# Reshaping a minibinder against a DUF2271 protein

The target is a DUF2271 domain-containing protein from Gammaproteobacteria, possibly a single domain of the full protein. Its site is a helical stretch rich in arginine, bordered by loops and a strand. The binder is a three-helix miniprotein of 63 residues.

Target sequence: MRSLIRTSVLAASLAAAGLAQATSVQVDFEIPRPDAERYAKPYVAIWAENGRESEHLLIWHLQGEKDKWLSDLRRWWRKIGRYDHHVDGLTGATKGAGHYSETFDVNDNWDKFTLYLEAARENGGRSLVKSKIDLSKGQSEYRIPAEDELGDILITIK

Starting binder: QLTEEEYRRRFRRLFERFYRENKGNKEFQEFLDAIDDSDLSYREMYSRFLKFVEKFREKEERQ

Modelled complex:
């Protein structure tokens, strides 16, 4: 008489390992209206850096021949734009003065990164601002005060 | 006298040539970070870049 008990315990519990893959970051920012007789809408870029790695999030720019002005977003162009003519992420036309809110997924392997915003206007000013974000500290809101071409910025980790 | 646009083109040409050969150099990356954090005109940026390149080449000749 044979008693064969096959216990096939394959604990393939892989489902939970990838649940927290993307860090969702909401960026609320203002494009101020300058006190000028001629107003040009700014080029705007948002991206994240961790060491030598850069991740593109948003670019607002003019199309066609005026794309030659993208290098006026000096840091964005150095880190991202000069290497990739077809950047992934949110791309759009320039926008006027106002308040904007955009949400991005940032690299899920990064528990620390620097979020950058850069804005430049034809015949106007330029702003490059940043916030160092450390997800391990439990801080869910980061603020950047207004600076020239960018108004107040609120960064919310979701 | 050159316009800001003419300085912009000169800066870009020098930058692209120099960057291609030197992008991994830490001193150069620190220089670029300082320029990024500045409110300099293209004339001022071009002038500072020329000085950086001159000093950089002097250090290479000593090695």
């Amino acid at each position: 008489m044979r008693s064969l008990i096959r216990t096939s315990v394959l604990a393939a519990s892989l489902a939970a390992a990838g649940l927290a893959q993307a860090t969702s970051v909401q960026v609320d920012f203002e494009i101020p209206r300058p006190d000028a007789e001629r107003y040009a809408k700014p080029y705007v870029a948002i991206w994240a850096e961790n060491g030598r790695e850069s991740e593109h999030l948003l670019i607002w720019h003019l199309q066609g021949e005026k794309d030659k002005w993208l290098s006026d977003l000096r840091r964005w162009w150095r880190k991202i734009g000069r290497y990739d003519h077809h950047v992934d992420g949110l791309t759009g036309a320039t926008k006027g003065a106002g308040h904007y809110s955009e949400t991005f997924d940032v690299n899920d392997n990064w528990d620390k990164f620097t979020l950058y915003l850069e804005a430049a206007r034809e015949n106007g000013g330029r702003s490059l601002v940043k916030s160092k974000i450390d997800l391990s500290k439990g801080q869910s809101e980061y603020r950047i005060p207004a600076e020239d071409e960018l108004g107040d910025i609120l960064i919310t980790i979701k | 006298q050159l316009t800001e646009e003419e300085y912009r083109r000169r800066f870009r040409r020098l930058f692209e040539r120099f960057y291609r050969e030197n992008k991994g150099n830490k001193e150069f990356q620190e220089f670029l970070d300082a320029i990024d954090d500045s409110d300099l005109s293209y004339r001022e940026m071009y002038s500072r870049f020329l000085k950086f390149v001159e000093k950089f080449r002097e250090k290479e000749e000593r090695q």

Every structure and outcome here is computed, and none comes from an experiment.

At the start, the binder's first helix runs from target K68, W69, S71 and D72 to R78, R82 and Y83. Its second helix faces target R75 and R78, and its third reaches D72 and R74. Each mutant is made from the working design, the best so far, and compared with it.

## K23V and I35Q

If K23V and I35Q are introduced, binding is predicted to weaken. Binder K23, in a loop, only grazes target Y83, and I35, on the second helix, only grazes target R74. Yet the mutant cannot be placed reliably on the target. Such faint contacts don't explain the loss, and both swaps are dropped.

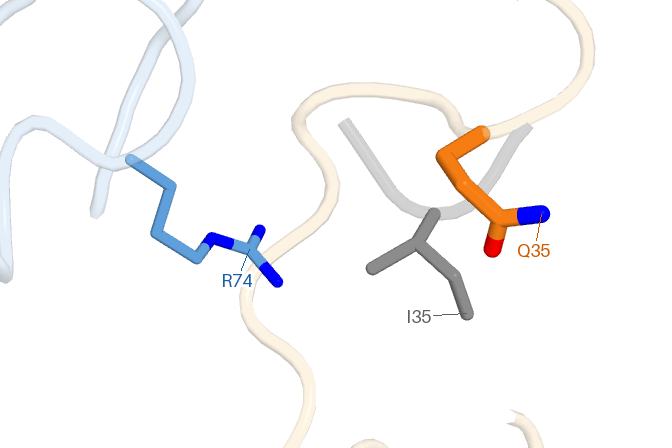
I35Q near target R74, overlaid on the earlier pose, with the old side chain gray, the new one orange and target residues blue. These views use one predicted model apiece and draw its polar contacts as dashes; the text counts only contacts that most of the models share.

## R12N

R12N merits a look because it improves predicted binding. On the first helix, R12 lies against target S71 and hydrogen-bonds to it and to the K68 backbone. Asparagine keeps only the bond to S71. A short, neutral side chain may serve that purpose without bringing positive charge to an already basic surface. R12N enters the working design.

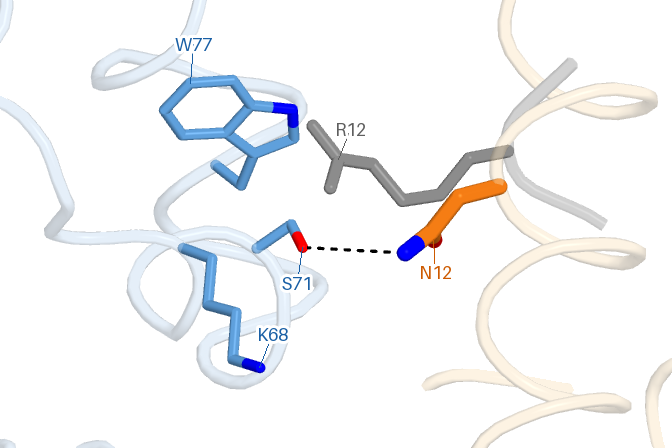
R12N with target K68, S71 and W77.

## Q29N

The short version for Q29N is that binding probably doesn't change. Q29, on the second helix, hydrogen-bonds to target R78, whereas the shorter asparagine hardly reaches it. That bond seems to contribute little, and the working design keeps Q29.

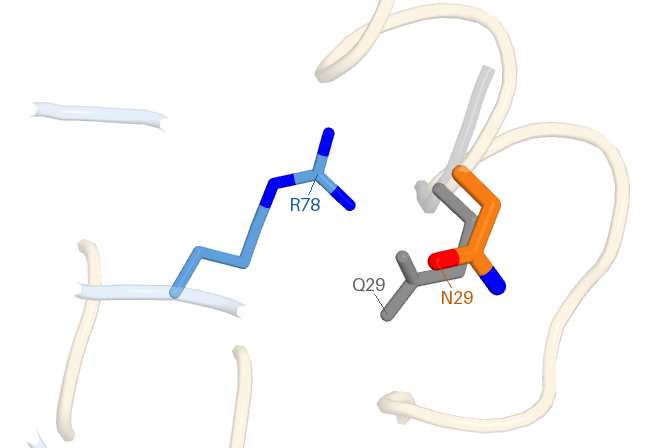
Q29N with target R78.

## Q29H and L32A

Once Q29H and L32A are in place, binding is expected to fall. Histidine keeps the hydrogen bond to target R78 and packs against it, and alanine still touches R78 as leucine did. But the binder shifts. It gains contacts with target D72, R74 and R126, while binder R8 and N12 lose their bonds to S71, and R8 its bond to the K68 backbone. Trimming the leucine may let the helices settle differently, though the swaps can't be separated. Neither is kept.

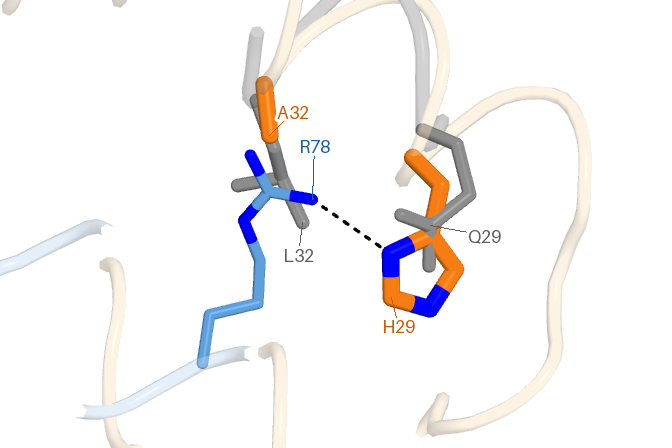
Q29H and L32A with target R78.

## E4Y and I35L

With E4Y and I35L, predicted binding comes out stronger. E4, early in the first helix, has no lasting target contact, while tyrosine reaches far enough to rest on target N123. L35 hydrogen-bonds to target R74 through its backbone, where I35 only brushed it, and binder R8 gains packing against target D72. Leucine suits a helix better than β-branched isoleucine and may position that backbone better, but either swap could supply the gain. Both are carried forward.

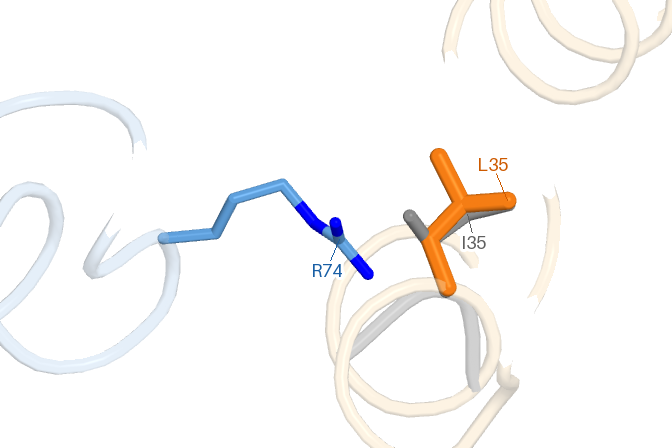
I35L with target R74.

## Y4L and L35M

The predicted consequence of Y4L and L35M is much weaker binding. The swaps replace the ring that rests on target N123 and the leucine whose backbone binds target R74, and no dependable pose emerges. Both new residues are hydrophobic, so shape may matter at one or both positions. Y4 and L35 stay.

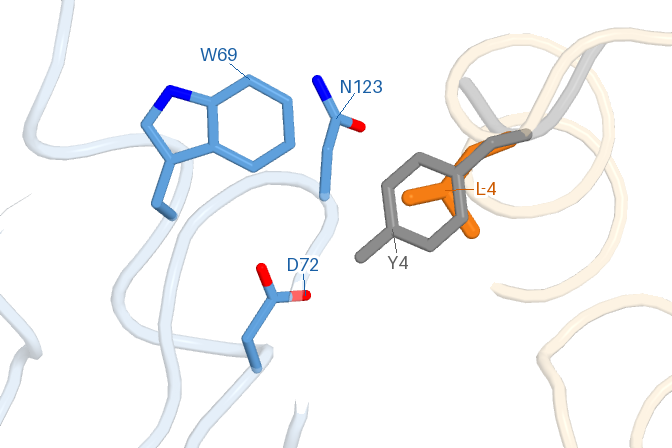
Y4L overlaid on the earlier pose, with target W69, D72 and N123.

## R20E and K26D

If R20E and K26D go in, binding is expected to improve. Neither R20, on the first helix, nor K26, on the second, holds a steady contact. E20 forms a salt bridge with target R82, hydrogen-bonds to Y83 and packs against both, while D26 pairs with target R52. Binder K23 also takes over from Y19 in bonding to Y83. Each reversal puts an acid opposite an arginine, which plausibly turns repulsion into attraction. The pair joins the working design.

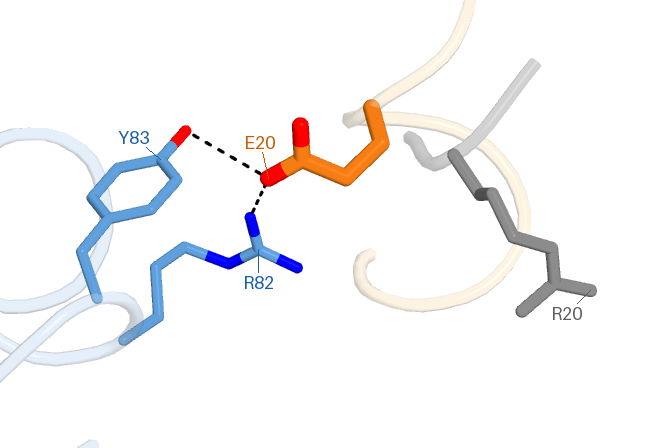
R20E with target R82 and Y83.

## D36Y and Y42T

D36Y with Y42T merits a look because it sharply impairs predicted binding. D36, on the second helix, forms salt bridges with target R75, R78 and R126, packs against R75 and L128, and binds R126 through its backbone. Y42, on the third helix, hydrogen-bonds to target D72. Tyrosine has no charge to offer the arginines, and threonine is probably too short to reach D72. The mutant has no trustworthy pose and is set aside.

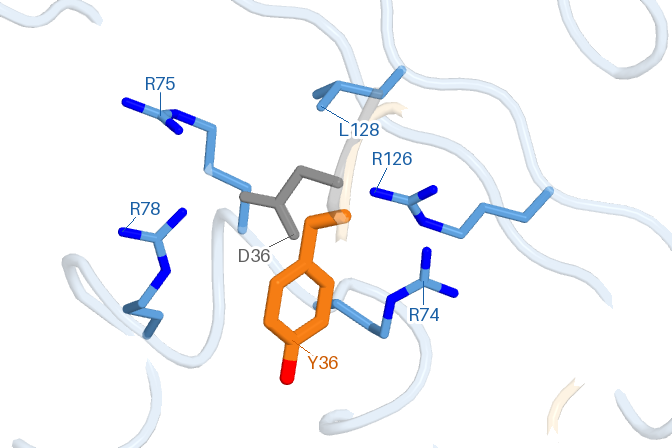
D36Y overlaid on the earlier pose, with target R74, R75, R78, R126 and L128.

## R8V and L32Y

The short version for R8V and L32Y is that binding is likely to be far worse. Binder R8 forms a salt bridge with target D72, packs against it and W69, and hydrogen-bonds to S71 and the K68 backbone. Valine has neither the reach nor the charge for this, and tyrosine may be too bulky where L32 meets target R78. With no reliable pose, these remain inferences, and both swaps are discarded.

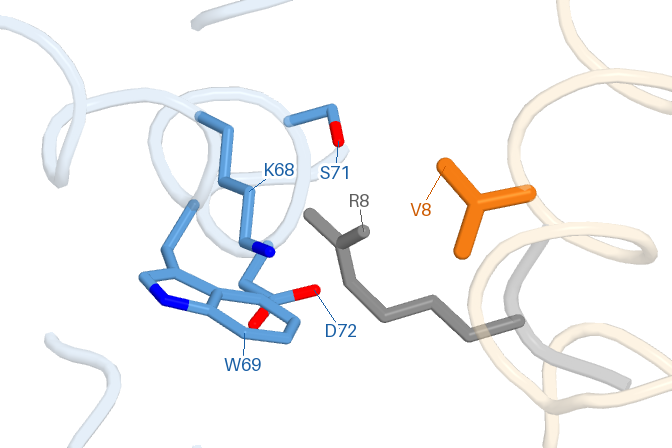
R8V with target K68, W69, S71 and D72.

## Y4F and E16M

Once Y4F and E16M are made, binding is expected to decrease. Phenylalanine only skims target N123, where tyrosine packed against it. On the first helix, E16 hydrogen-bonds to target W77 and pairs with R82, whereas methionine loses both interactions and scarcely meets R82. The missing carboxylate is a plausible cause, but the missing hydroxyl may count too. Neither swap stays.

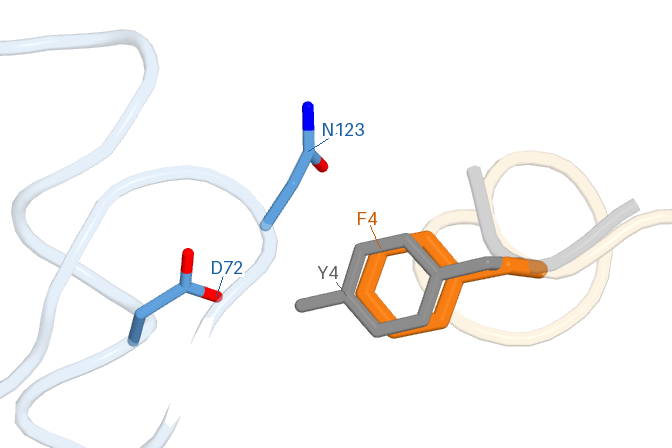
Y4F with target D72 and N123.

## E20F

With E20F, modelled binding comes out weaker. Phenylalanine gives up the glutamate's contacts with target R82 and Y83 and finds no steady partner. Binder Y19 regains its bond to Y83, but K23 loses its own and F15 comes away from R82. Since neither arginine nor phenylalanine engages from here, this single swap suggests that the acid is what helps. E20 remains.

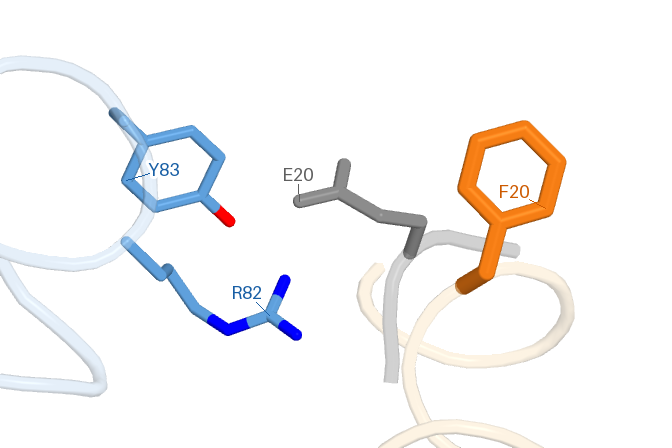
E20F with target R82 and Y83.

## D36Q

The computed consequence of D36Q is greatly weakened binding. Glutamine keeps the backbone bond to target R126, hydrogen-bonds to R78 and the R74 backbone, and packs against R74, but the salt bridges to R75, R78 and R126 disappear. Nearby, binder L40 replaces L35 in bonding to R74. Farther off, Y4 moves from target N123 to D72, and E16 releases W77. Neutral hydrogen bonds apparently cannot replace a charge amid these arginines, so D36 is retained.

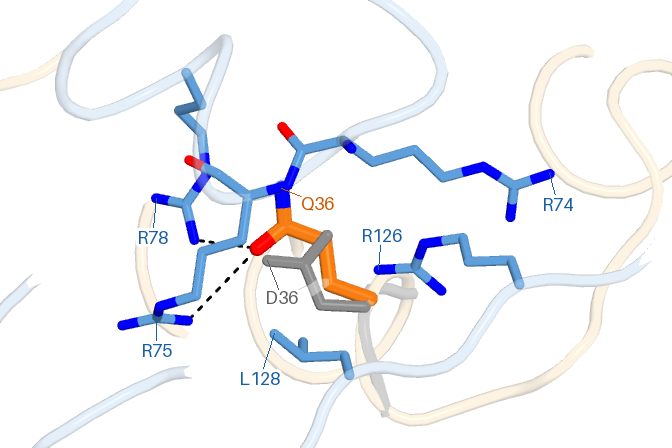
D36Q with target R74, R75, R78, R126 and L128.

## D37F and Y42N

If D37F and Y42N are introduced, binding is predicted to weaken greatly. Phenylalanine packs against target L128 and K130, where D37 merely brushed L128. Asparagine bonds to target R74 instead of the D72 that Y42 reached. Binder E5 gains a salt bridge with target K68, but F15 and E20 lose packing on R82, and E16 its bond to W77. The new contacts may come at the cost of seating the first helix. Both swaps are dropped.

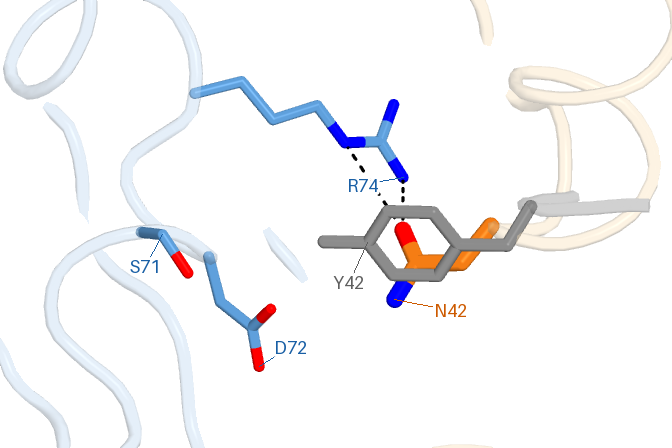
Y42N with target S71, D72 and R74.

## R8Q and D33F

R8Q with D33F merits a look because it severely reduces predicted binding. Glutamine cannot reproduce R8's salt bridge with target D72, and phenylalanine removes the acid that pairs with target R75 and R78 from the second helix. No convincing pose is found. Either lost charge could be responsible, and the working design is unchanged.

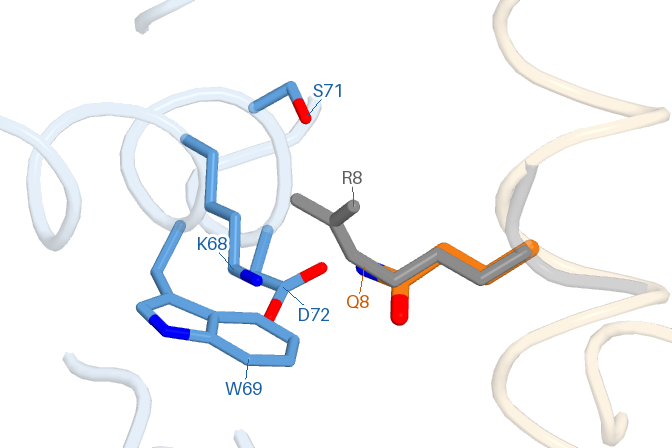
R8Q overlaid on the earlier pose, with target K68, W69, S71 and D72.

## D26S and L35Y

In short, D26S and L35Y probably make binding far worse. Serine removes the charge that pairs with target R52, and tyrosine puts a large ring where L35's backbone binds target R74. The complex cannot be modelled with confidence. Glutamine, methionine and tyrosine at binder position 35 all accompany this result, hinting at a tight fit, although each comes with a second swap. D26 and L35 stay.

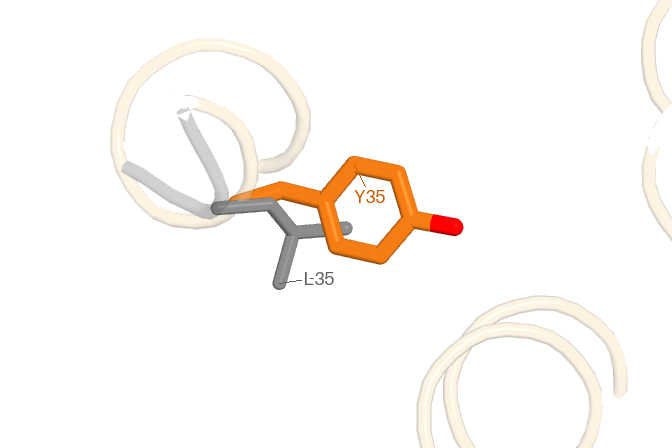
L35Y, with no target residue close enough to be drawn.

## F15M and R43K

Once F15M and R43K are included, binding is expected to increase. On the first helix, F15 packs against target R78 and R82, while methionine touches only R78. Position 43, on the third helix, makes no stable contact either way. The start of the first helix also rearranges. Y4 leaves target N123 to pack against W69 and bond to D72, E5 pairs with K68, and R8 gives up its bonds to S71 and the K68 backbone. Flexible methionine may allow this reseating, but its effect isn't isolated. Both swaps are carried forward.

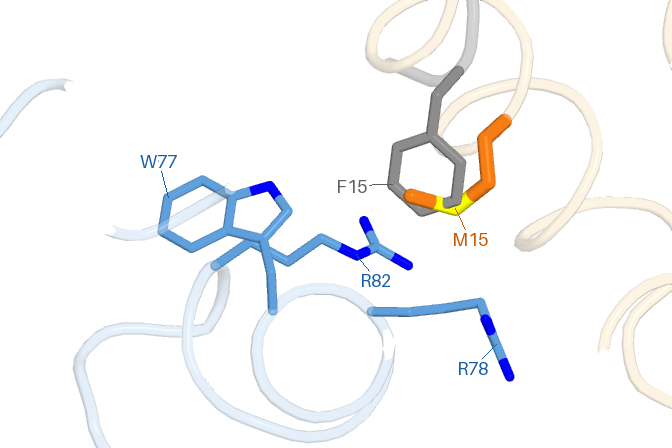
F15M with target W77, R78 and R82.

## N12P and L32I

With N12P and L32I, predicted binding comes out far weaker. Proline touches target S71 but loses asparagine's hydrogen bond, while isoleucine packs against R78 as leucine did. Binder D33, D36 and D37 gain contacts with target K79, R74 and R75, respectively, but Y4 and E5 lose their hold on W69, D72 and K68. Proline lacks a backbone NH and could well distort the first helix. Neither swap is kept.

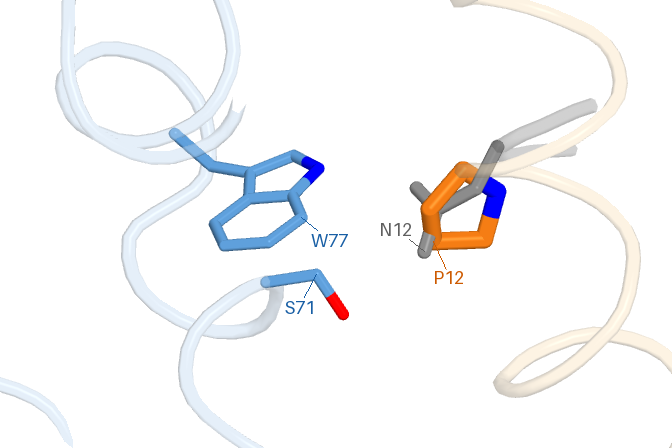
N12P with target S71 and W77.

## K23Y and Y42F

The expected consequence of K23Y and Y42F is weakened binding. Binder K23 now binds target R52 through its backbone, and tyrosine keeps that bond while adding another and some packing. F42 still rests on target R74 but loses the hydrogen bonds to D72 and the S71 backbone. Elsewhere, Y4 leaves target W69, L40 replaces L35 at R74, and R8 and D33 regain links to K68 and R78. The lost hydroxyl is a reasonable suspect, though K23Y may contribute. Both are left out.

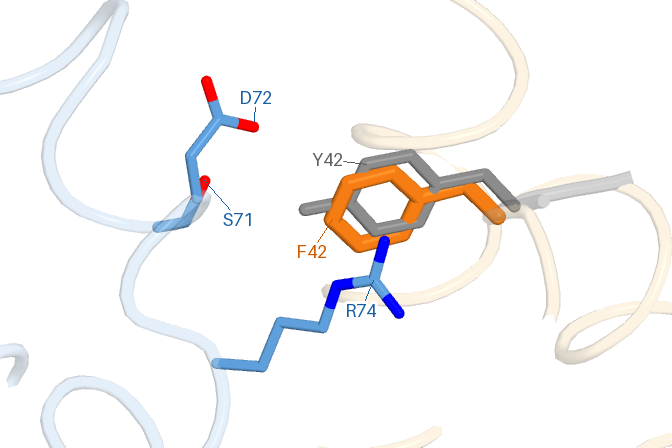
Y42F with target S71, D72 and R74.

## The final design

The best design carries E4Y, R12N, F15M, R20E, K26D, I35L and R43K. It is predicted to bind far better than the start, with a confidently modelled interface.

Final binder: QLTYEEYRRRFNRLMERFYEENKGNDEFQEFLDALDDSDLSYKEMYSRFLKFVEKFREKEERQ

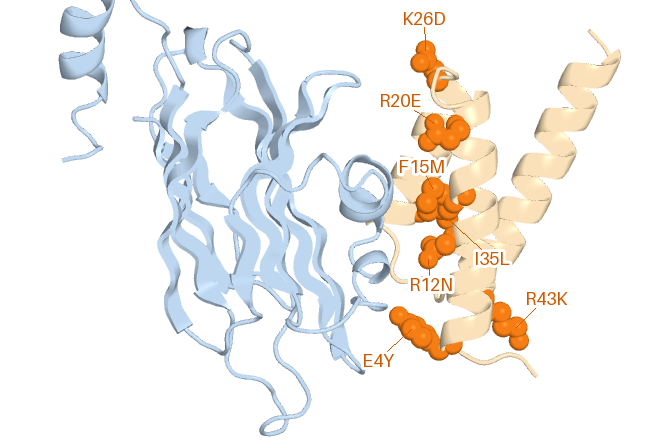
The final complex, with the target pale blue, the binder pale orange and side chains that differ from the start as orange spheres.

## What this target wants

The predictions favor acids facing the target's arginines. The clearest cases are binder D36, against target R75 and R78, and E20, against R82 and Y83. Paired swaps lend less direct support to E16 near target W77 and R82, D26 at R52, and D33 at R75.

Around target D72, the models favor hydrogen-bond donors with reach, namely binder R8 and the tyrosines at 4 and 42. Binder position 12 does best with asparagine beside target S71. M15 and L32 supply moderately sized hydrophobic side chains against target R78, and leucine is the preferred residue tried at 35, beside R74. Position 29 tolerates either amide.

The predictions argue against neutralizing the interface acids, removing R8 or the tyrosine hydroxyls, putting proline in the first helix, or placing bulky rings at binder positions 32 and 35. Extra contacts alone are a poor guide, since several mutants gain them and are still predicted to bind less well.